Mutations in a nanobody modelled against a Rhodococcus PadR family regulator

The binder covered a surface of the Rhodococcus PadR family transcriptional regulator formed by helices, an adjoining loop and nearby strands. This surface combined proline, glycine and tyrosine with several arginines. The binder was a 120-residue nanobody, numbered sequentially along its chain rather than by an antibody scheme. All structures and binding effects here were model predictions, and experiments might show something different.

Target sequence: MREFQRGAVRVHILHHAAQRGIHGAWMTRELSEHGYDISPGTLYPALHRLEAEGLLTSQQQVVEGRARRVYHVTDAGKRALDEDRKALAELAREVLGIHTPEHV

Starting binder sequence: QVQLQESGGGLVQPGGSLRLSCAASGSVSSILYTGWYRQAPGKQREQVATIDRDGDTYYADSVKGRFTISRDNAKNTVYLQMNSLKPEDTAVYYCNAGYDAGPGEFAESWGQGTQVTVSS

Here is the predicted structure of the unmutated complex.
Amino acid sequence: MREFQRGAVRVHILHHAAQRGIHGAWMTRELSEHGYDISPGTLYPALHRLEAEGLLTSQQQVVEGRARRVYHVTDAGKRALDEDRKALAELAREVLGIHTPEHV
Amino acid sequence: QVQLQESGGGLVQPGGSLRLSCAASGSVSSILYTGWYRQAPGKQREQVATIDRDGDTYYADSVKGRFTISRDNAKNTVYLQMNSLKPEDTAVYYCNAGYDAGPGEFAESWGQGTQVTVSS
Repeated sequence: MREFQRGAVRVHILHHAAQRGIHGAWMTRELSEHGYDISPGTLYPALHRLEAEGLLTSQQQVVEGRARRVYHVTDAGKRALDEDRKALAELAREVLGIHTPEHV
Repeated sequence: QVQLQESGGGLVQPGGSLRLSCAASGSVSSILYTGWYRQAPGKQREQVATIDRDGDTYYADSVKGRFTISRDNAKNTVYLQMNSLKPEDTAVYYCNAGYDAGPGEFAESWGQGTQVTVSS
């Protein structure tokens, strides 16, 4: 359970960071809406690790009138997300019997 | 390193209030979030409230509207104001902080815990 959850959290972070800047509070709410009850003790280590691996970068920005640490995906992060998506598609095909497009 | 010291626990009647304090020392500028967990006898430790470095707050559903977390940056202290206390709030309350321990390194610190008992 925890190991699968960590992988799901990683993919969610990269997916959303590829579309827009994200910050901790936003990501916590987003995961909760998808049924992931993620504490800051799980989320912040994941963000910190992904930045240290060069998959995310962060900077102070004003969001909704407040200064926040905002994360964006890097080029390396986009490539990691693409690899993760391929692995997910293959797993879905094998385990769930779901047809998934190979070109997206 | 970050060290945490809780205070403010005690015995209170139902409907009463308490304010818990968590004073942080050491590498306090590295703190990413500070919060409170609680553990009642025979139960698992559960998150109560958290405040992150951006000032955003997070609450367990069971305490929303009754508990307020806040931070005094000048004192490096985080507070948990607990109002409308109920017997089910009885637990040992632990302060917790996550902090940046260096490139690629994350660490957590925990206080020793402070007892809160809500009983008539």

In the starting model, binder Y33 in CDR1 lay against target P40, G41 and Y44. CDR2 ran across target A25, T28, P40 and Y44 toward R66, R68 and R69, while CDR3 reached target P45 and H48. Each step made one mutation in the running best, initially this design, and was compared with it.

The first step, D52L in CDR2, was predicted to make the binder far worse at holding the target. The aspartate had rested against target Y44 and hydrogen-bonded to it, which a leucine side chain cannot do. The variant could not be placed reliably, so the importance of that bond was only an inference.

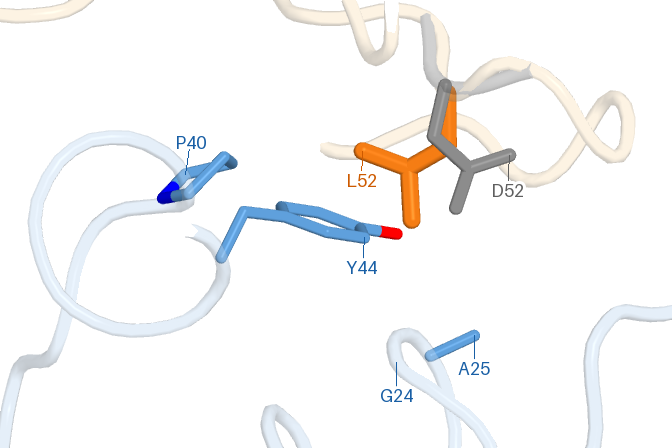
D52L laid onto the earlier pose near target A25, P40 and Y44, with the old side chain gray, the new one orange and target residues blue. Dashes in these pictures mark polar contacts in a single prediction; the text follows the consensus of the predictions, so the two can differ.

G104A in CDR3 was scored in the model as affinity-neutral. Glycine and alanine both only grazed target H48 and A52, suggesting that the added methyl group found little to bury. A backbone hydrogen bond from binder D54 to target R66 disappeared, and the mutation was not kept.

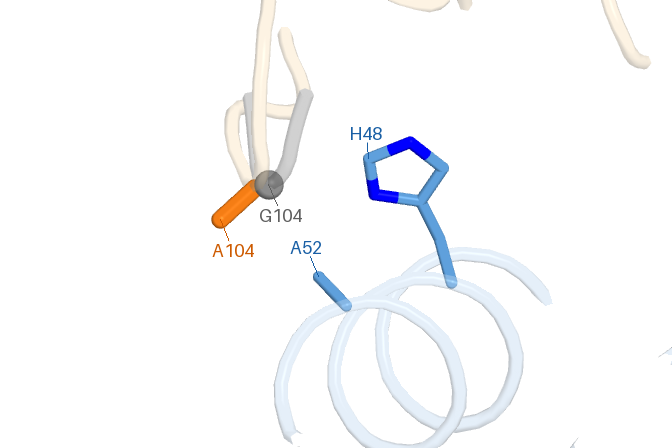
G104A beside target H48 and A52.

For T50I in CDR2, the modelled interface bound about as well as before. Isoleucine preserved the threonine's contact with the nonpolar ring of target P40. Elsewhere, binder D100 replaced E105 in hydrogen bonding to target H48, and binder Y58 lost hold of target A25. The starting design remained the running best.

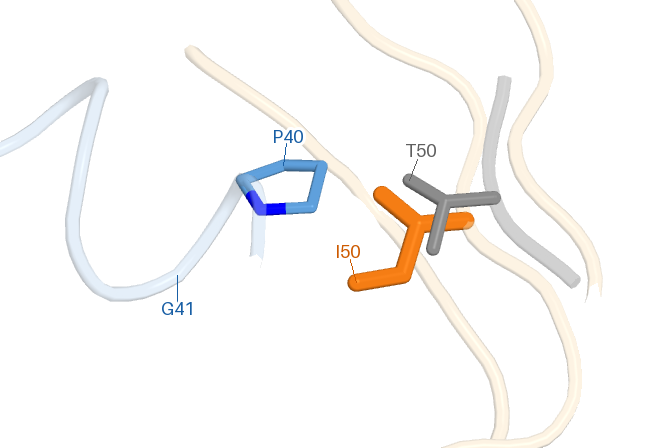
T50I beside target P40 and G41.

According to the prediction, D56N in CDR2 made the binder far better at holding the target. The aspartate had touched target A25 and formed salt bridges with R66 and R68. In a shifted pose, asparagine instead hydrogen-bonded to the target's A25 backbone and R29, and lay against T28. Binder L32 reached target Y44, framework Q47 bonded to target S39, and binder D52 met target P40. An unfavorable approach of binder R53 to target R69 also vanished. Removing the charge may have freed the loop to settle into a better overall fit. D56N was carried forward.

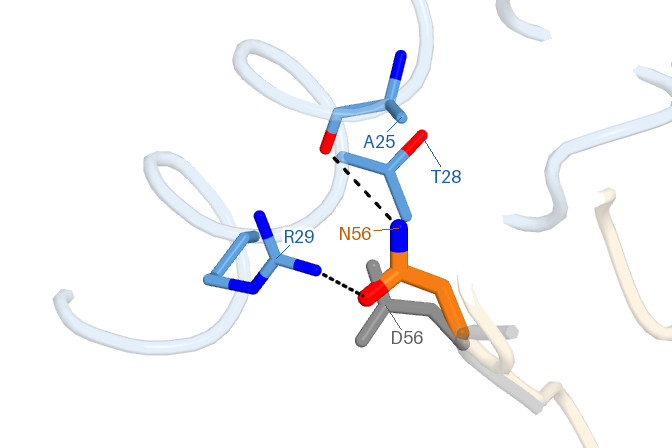
D56N near target A25, T28 and R29, with the old binder laid onto the new pose.

Y58W in CDR2 was computed to be affinity-enhancing. Since the shift, the tyrosine had lain against target D37 and S39. Tryptophan extended that contact to I38 and hydrogen-bonded to both the side chain and backbone of D37, although binder N56 lost its bond to target R29. The broad indole, with its NH donor, appeared to suit this loop. D56N/Y58W became the running best.

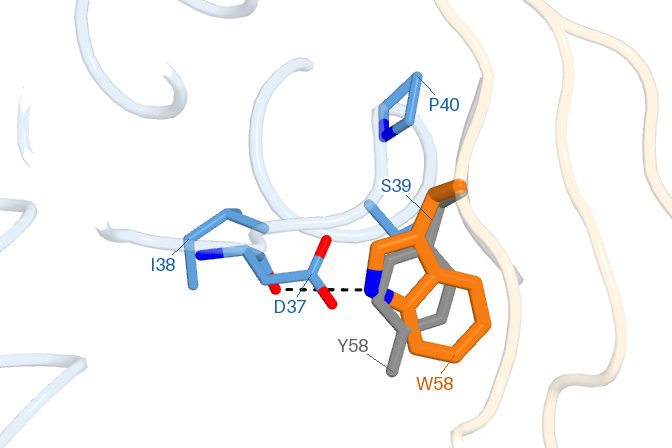
Y58W beside target D37, I38, S39 and P40.

With W58N at the same position, the interface was predicted to bind far worse. No dependable pose emerged to replace the tryptophan's contacts with target D37, I38 and S39. Asparagine can also donate hydrogen bonds, so the indole's reach and surface area probably mattered.

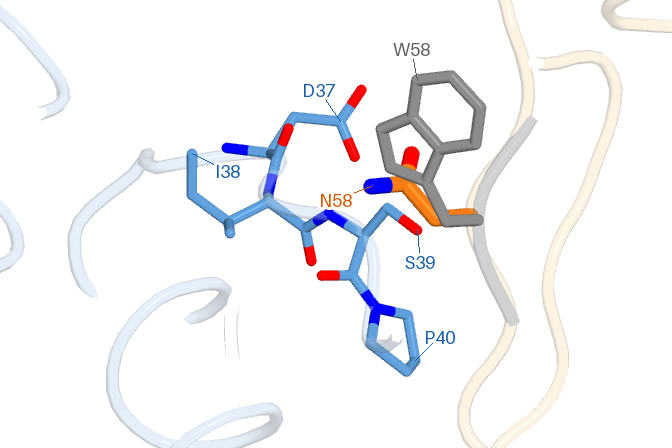
W58N laid onto the earlier pose near target D37, I38, S39 and P40.

D54K in CDR2 left the binder far worse at holding the target in the prediction. In the running best, this aspartate touched target A25 and formed salt bridges with R29, R66 and R68. Lysine kept the A25 contact but brought a positive charge close to R29 and R68, presumably turning attraction into repulsion. Binder T50 and N56 also lost their hydrogen bonds to target S39 and A25, and a new bond from the binder's G102 backbone to target R69 did not compensate.

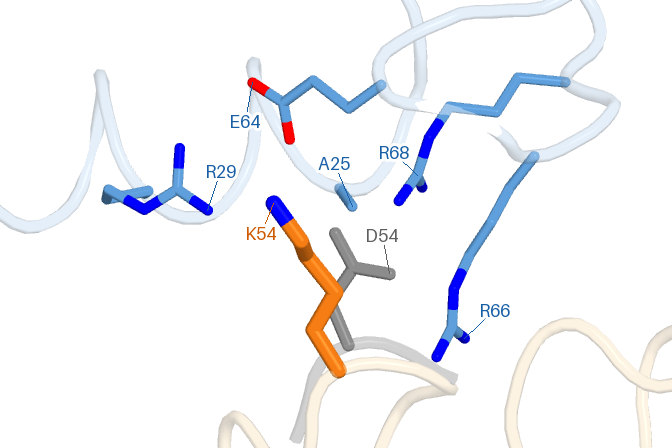
D54K among target A25, R29, R66 and R68.

The model marked D52W in CDR2 as strongly affinity-reducing. The aspartate had been tucked against target P40 and Y44, hydrogen-bonded to the latter, and the variant's placement was uncertain. A bulky ring probably could not fit there while reproducing that bond.

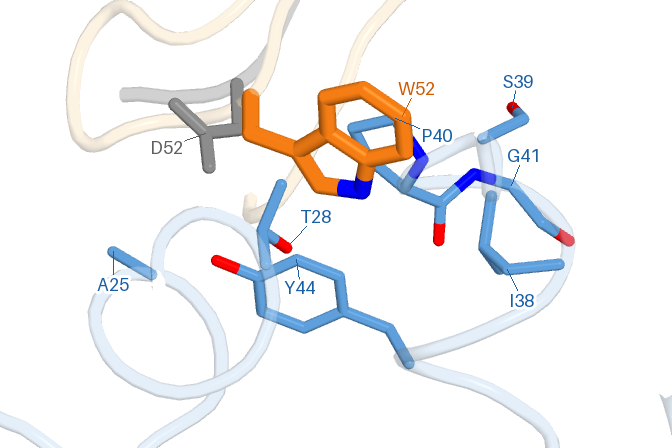
D52W laid onto the earlier pose near target A25, T28, P40 and Y44.

For D100T in CDR3, the computed interface bound worse. The aspartate had formed a salt bridge with target R69, whereas the neutral threonine made no lasting contact with the target. Binder N56 also lost its bond to target A25. The missing charge pair was the likeliest cause.

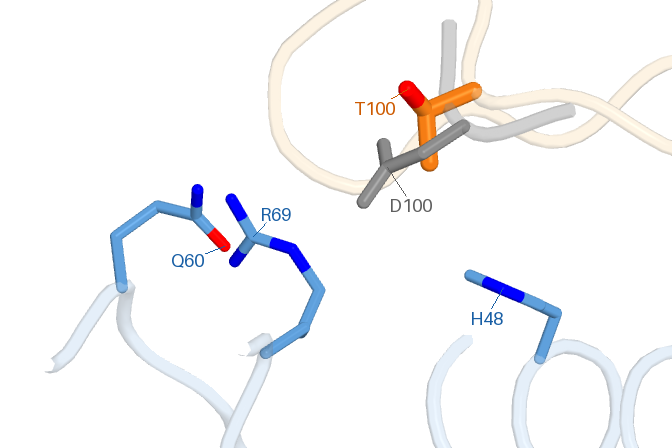
D100T near target H48, Q60 and R69.

According to the prediction, D54N in CDR2 greatly weakened the binder's hold. Asparagine nearly matches aspartate in shape, yet it only brushed target A25, R66 and R68, and the salt bridges were gone. Contacts of binder T50, D52 and N56 loosened too. This suggested that the arginine cluster needed a negative charge, beyond the mere absence of a positive one.

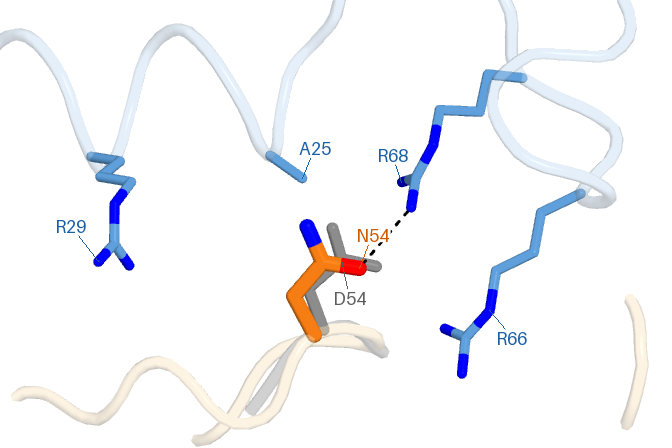
D54N among target A25, R29, R66 and R68.

Y33A in CDR1 was computed to be sharply affinity-reducing. The tyrosine had covered target P40, G41 and Y44, and without it the model found no convincing arrangement. Glycine leaves room for a flat ring to lie close to a helix, and a methyl group presumably could not fill that space.

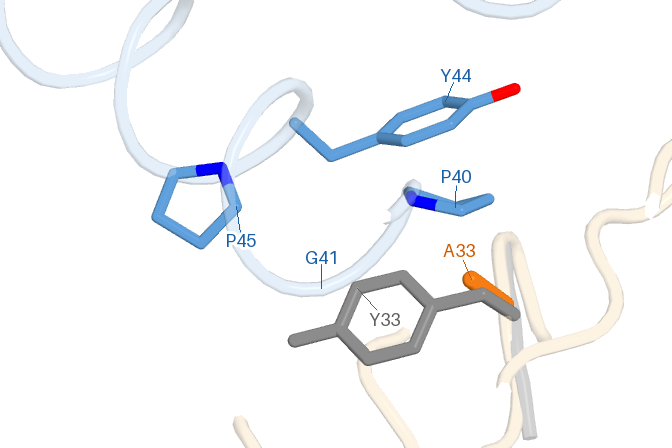
Y33A laid onto the earlier pose near target P40, G41, Y44 and P45.

For the P103E variant in CDR3, the interface was expected to bind far worse. The proline had only skimmed target R69, and the variant had no trustworthy pose, although glutamate might have paired with arginine. The contacts did not explain this; proline may have been holding the loop in shape.

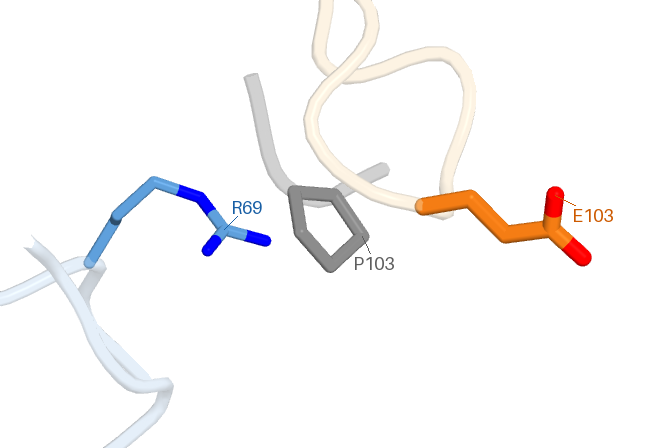
P103E laid onto the earlier pose near target R69.

F106E in CDR3 made the binder no better or worse at holding the target, according to the prediction. Glutamate lay against target P45 and H48 as phenylalanine had, so an aromatic ring seemed dispensable here. Hydrogen bonds from binder T50 to target S39 and binder W58 to the target's D37 backbone lapsed. The mutation was not retained.

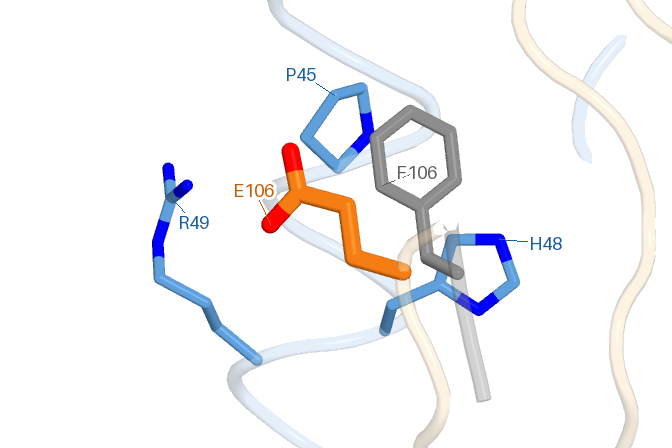
F106E beside target P45, H48 and R49.

D52L, now made in the D56N/Y58W background, was predicted to be strongly affinity-reducing. This time a pose was obtained, in which leucine touched target A25, P40 and Y44 but lacked the aspartate's hydrogen bond to Y44. Neighboring binder D54 moved toward target R66 and R68, losing A25 and its salt bridge with R29. Added nonpolar contact apparently could not replace a small polar anchor.

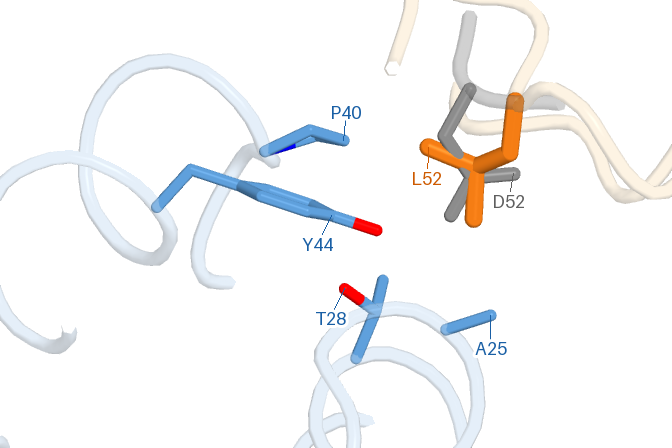
D52L among target A25, T28, P40 and Y44.

For N56I in CDR2, the modelled interface bound about the same. Isoleucine rested against target A25 and T28, giving up the asparagine's hydrogen bond to A25 and contact with R29. This suggested that the earlier gain owed more to removing aspartate than to any particular bond made by the amide. Asparagine stayed in the running best.

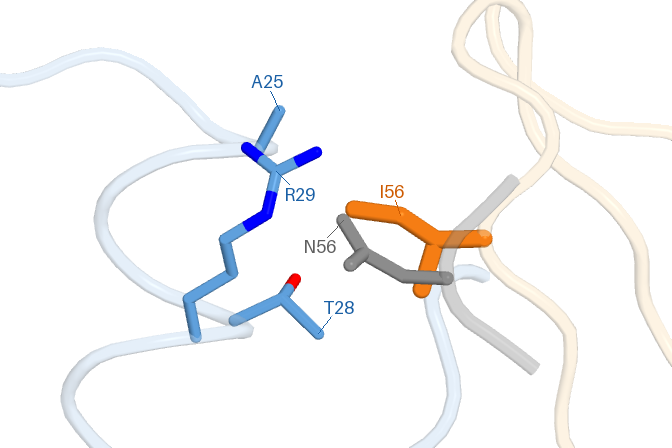
N56I beside target A25, T28 and R29.

The prediction had D100Y in CDR3 making the binder worse at holding the target. Tyrosine lay along target R69 and hydrogen-bonded to target Y71, but these contacts apparently did not make up for the salt bridge with R69. Binder D52 also lost its close fit against target Y44.

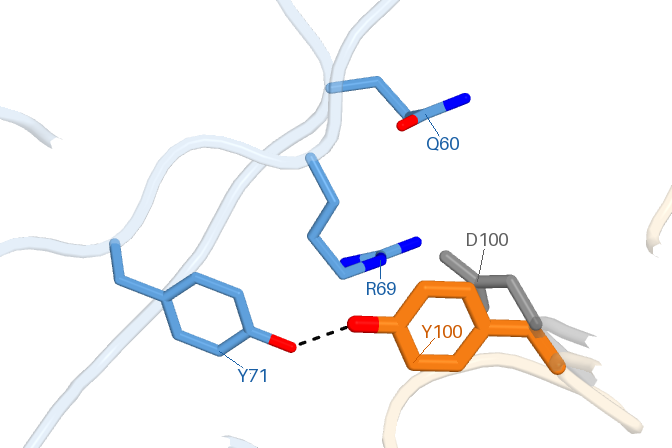
D100Y near target Q60, R69 and Y71.

D100Q was computed to be strongly affinity-reducing. Glutamine touched target R69 without pairing with its charge, and binder T50, D52 and N56 lost contacts with target S39, Y44 and A25, respectively. These wider losses may explain why it fared worse than threonine or tyrosine, which also lacked the charge.

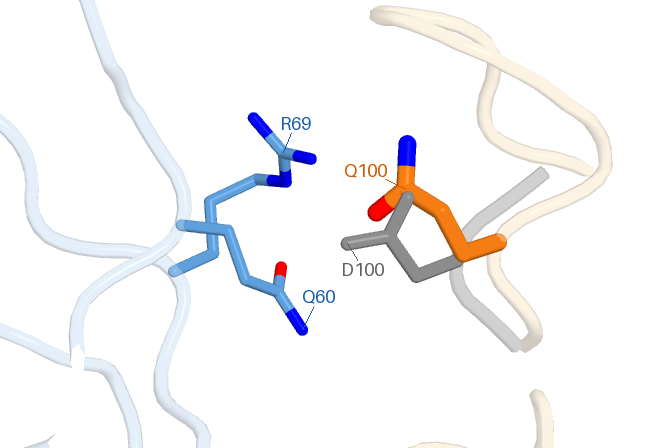
D100Q near target Q60 and R69.

For Y33T in CDR1, the predicted interface bound far worse. Threonine still reached target Y44 but left P40 and G41 uncovered. The pose shifted, and binder W58 lost its contact with target I38 and its bond to the D37 backbone. As with alanine, a small side chain seemed unable to seat the binder.

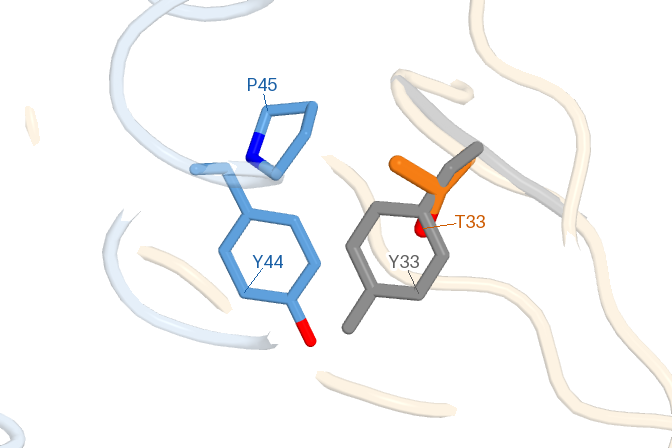
Y33T near target Y44 and P45, with the old binder laid onto the new pose.

According to the prediction, D54Q in CDR2 made the binder far worse at holding the target. Glutamine lay against target A25 and R68 but could not replace the salt bridges with R29, R66 and R68. As with lysine and asparagine, the missing negative charge was the probable cause.

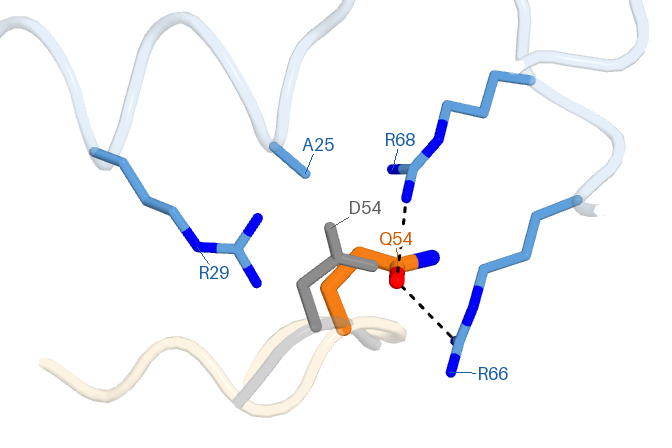
D54Q among target A25, R29, R66 and R68.

The best design overall was D56N/Y58W. It was predicted to bind far better than the starting nanobody, with moderate confidence in its interface.

Final binder sequence: QVQLQESGGGLVQPGGSLRLSCAASGSVSSILYTGWYRQAPGKQREQVATIDRDGNTWYADSVKGRFTISRDNAKNTVYLQMNSLKPEDTAVYYCNAGYDAGPGEFAESWGQGTQVTVSS

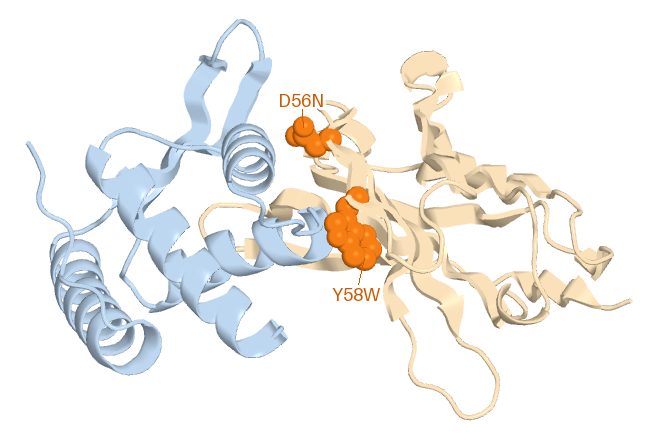
The final complex, with the target pale blue, the binder pale orange and the side chains that differ from the start as orange spheres.

The predictions favored an interface carried mainly by CDR2 and Y33. Large aromatic side chains suited binder position 33, over target P40, G41 and Y44, and position 58, where tryptophan covered and hydrogen-bonded to the target's D37–S39 loop. Aspartate was favored at binder position 52 for its small size and bond to target Y44, at 54 for the target's R29, R66 and R68 cluster, and at 100 for target R69. Binder position 56 preferred a neutral side chain, polar or nonpolar, against target A25 and T28, and P103 was best left alone. Binder position 106 tolerated a substitution, as did 50 and 104 in the starting pose, without benefit. The changes to avoid were shrinking residue 33 or 58, placing a bulky hydrophobic group at 52, removing the negative charge at 54 or 100, and restoring aspartate at 56 for the sake of its salt bridges.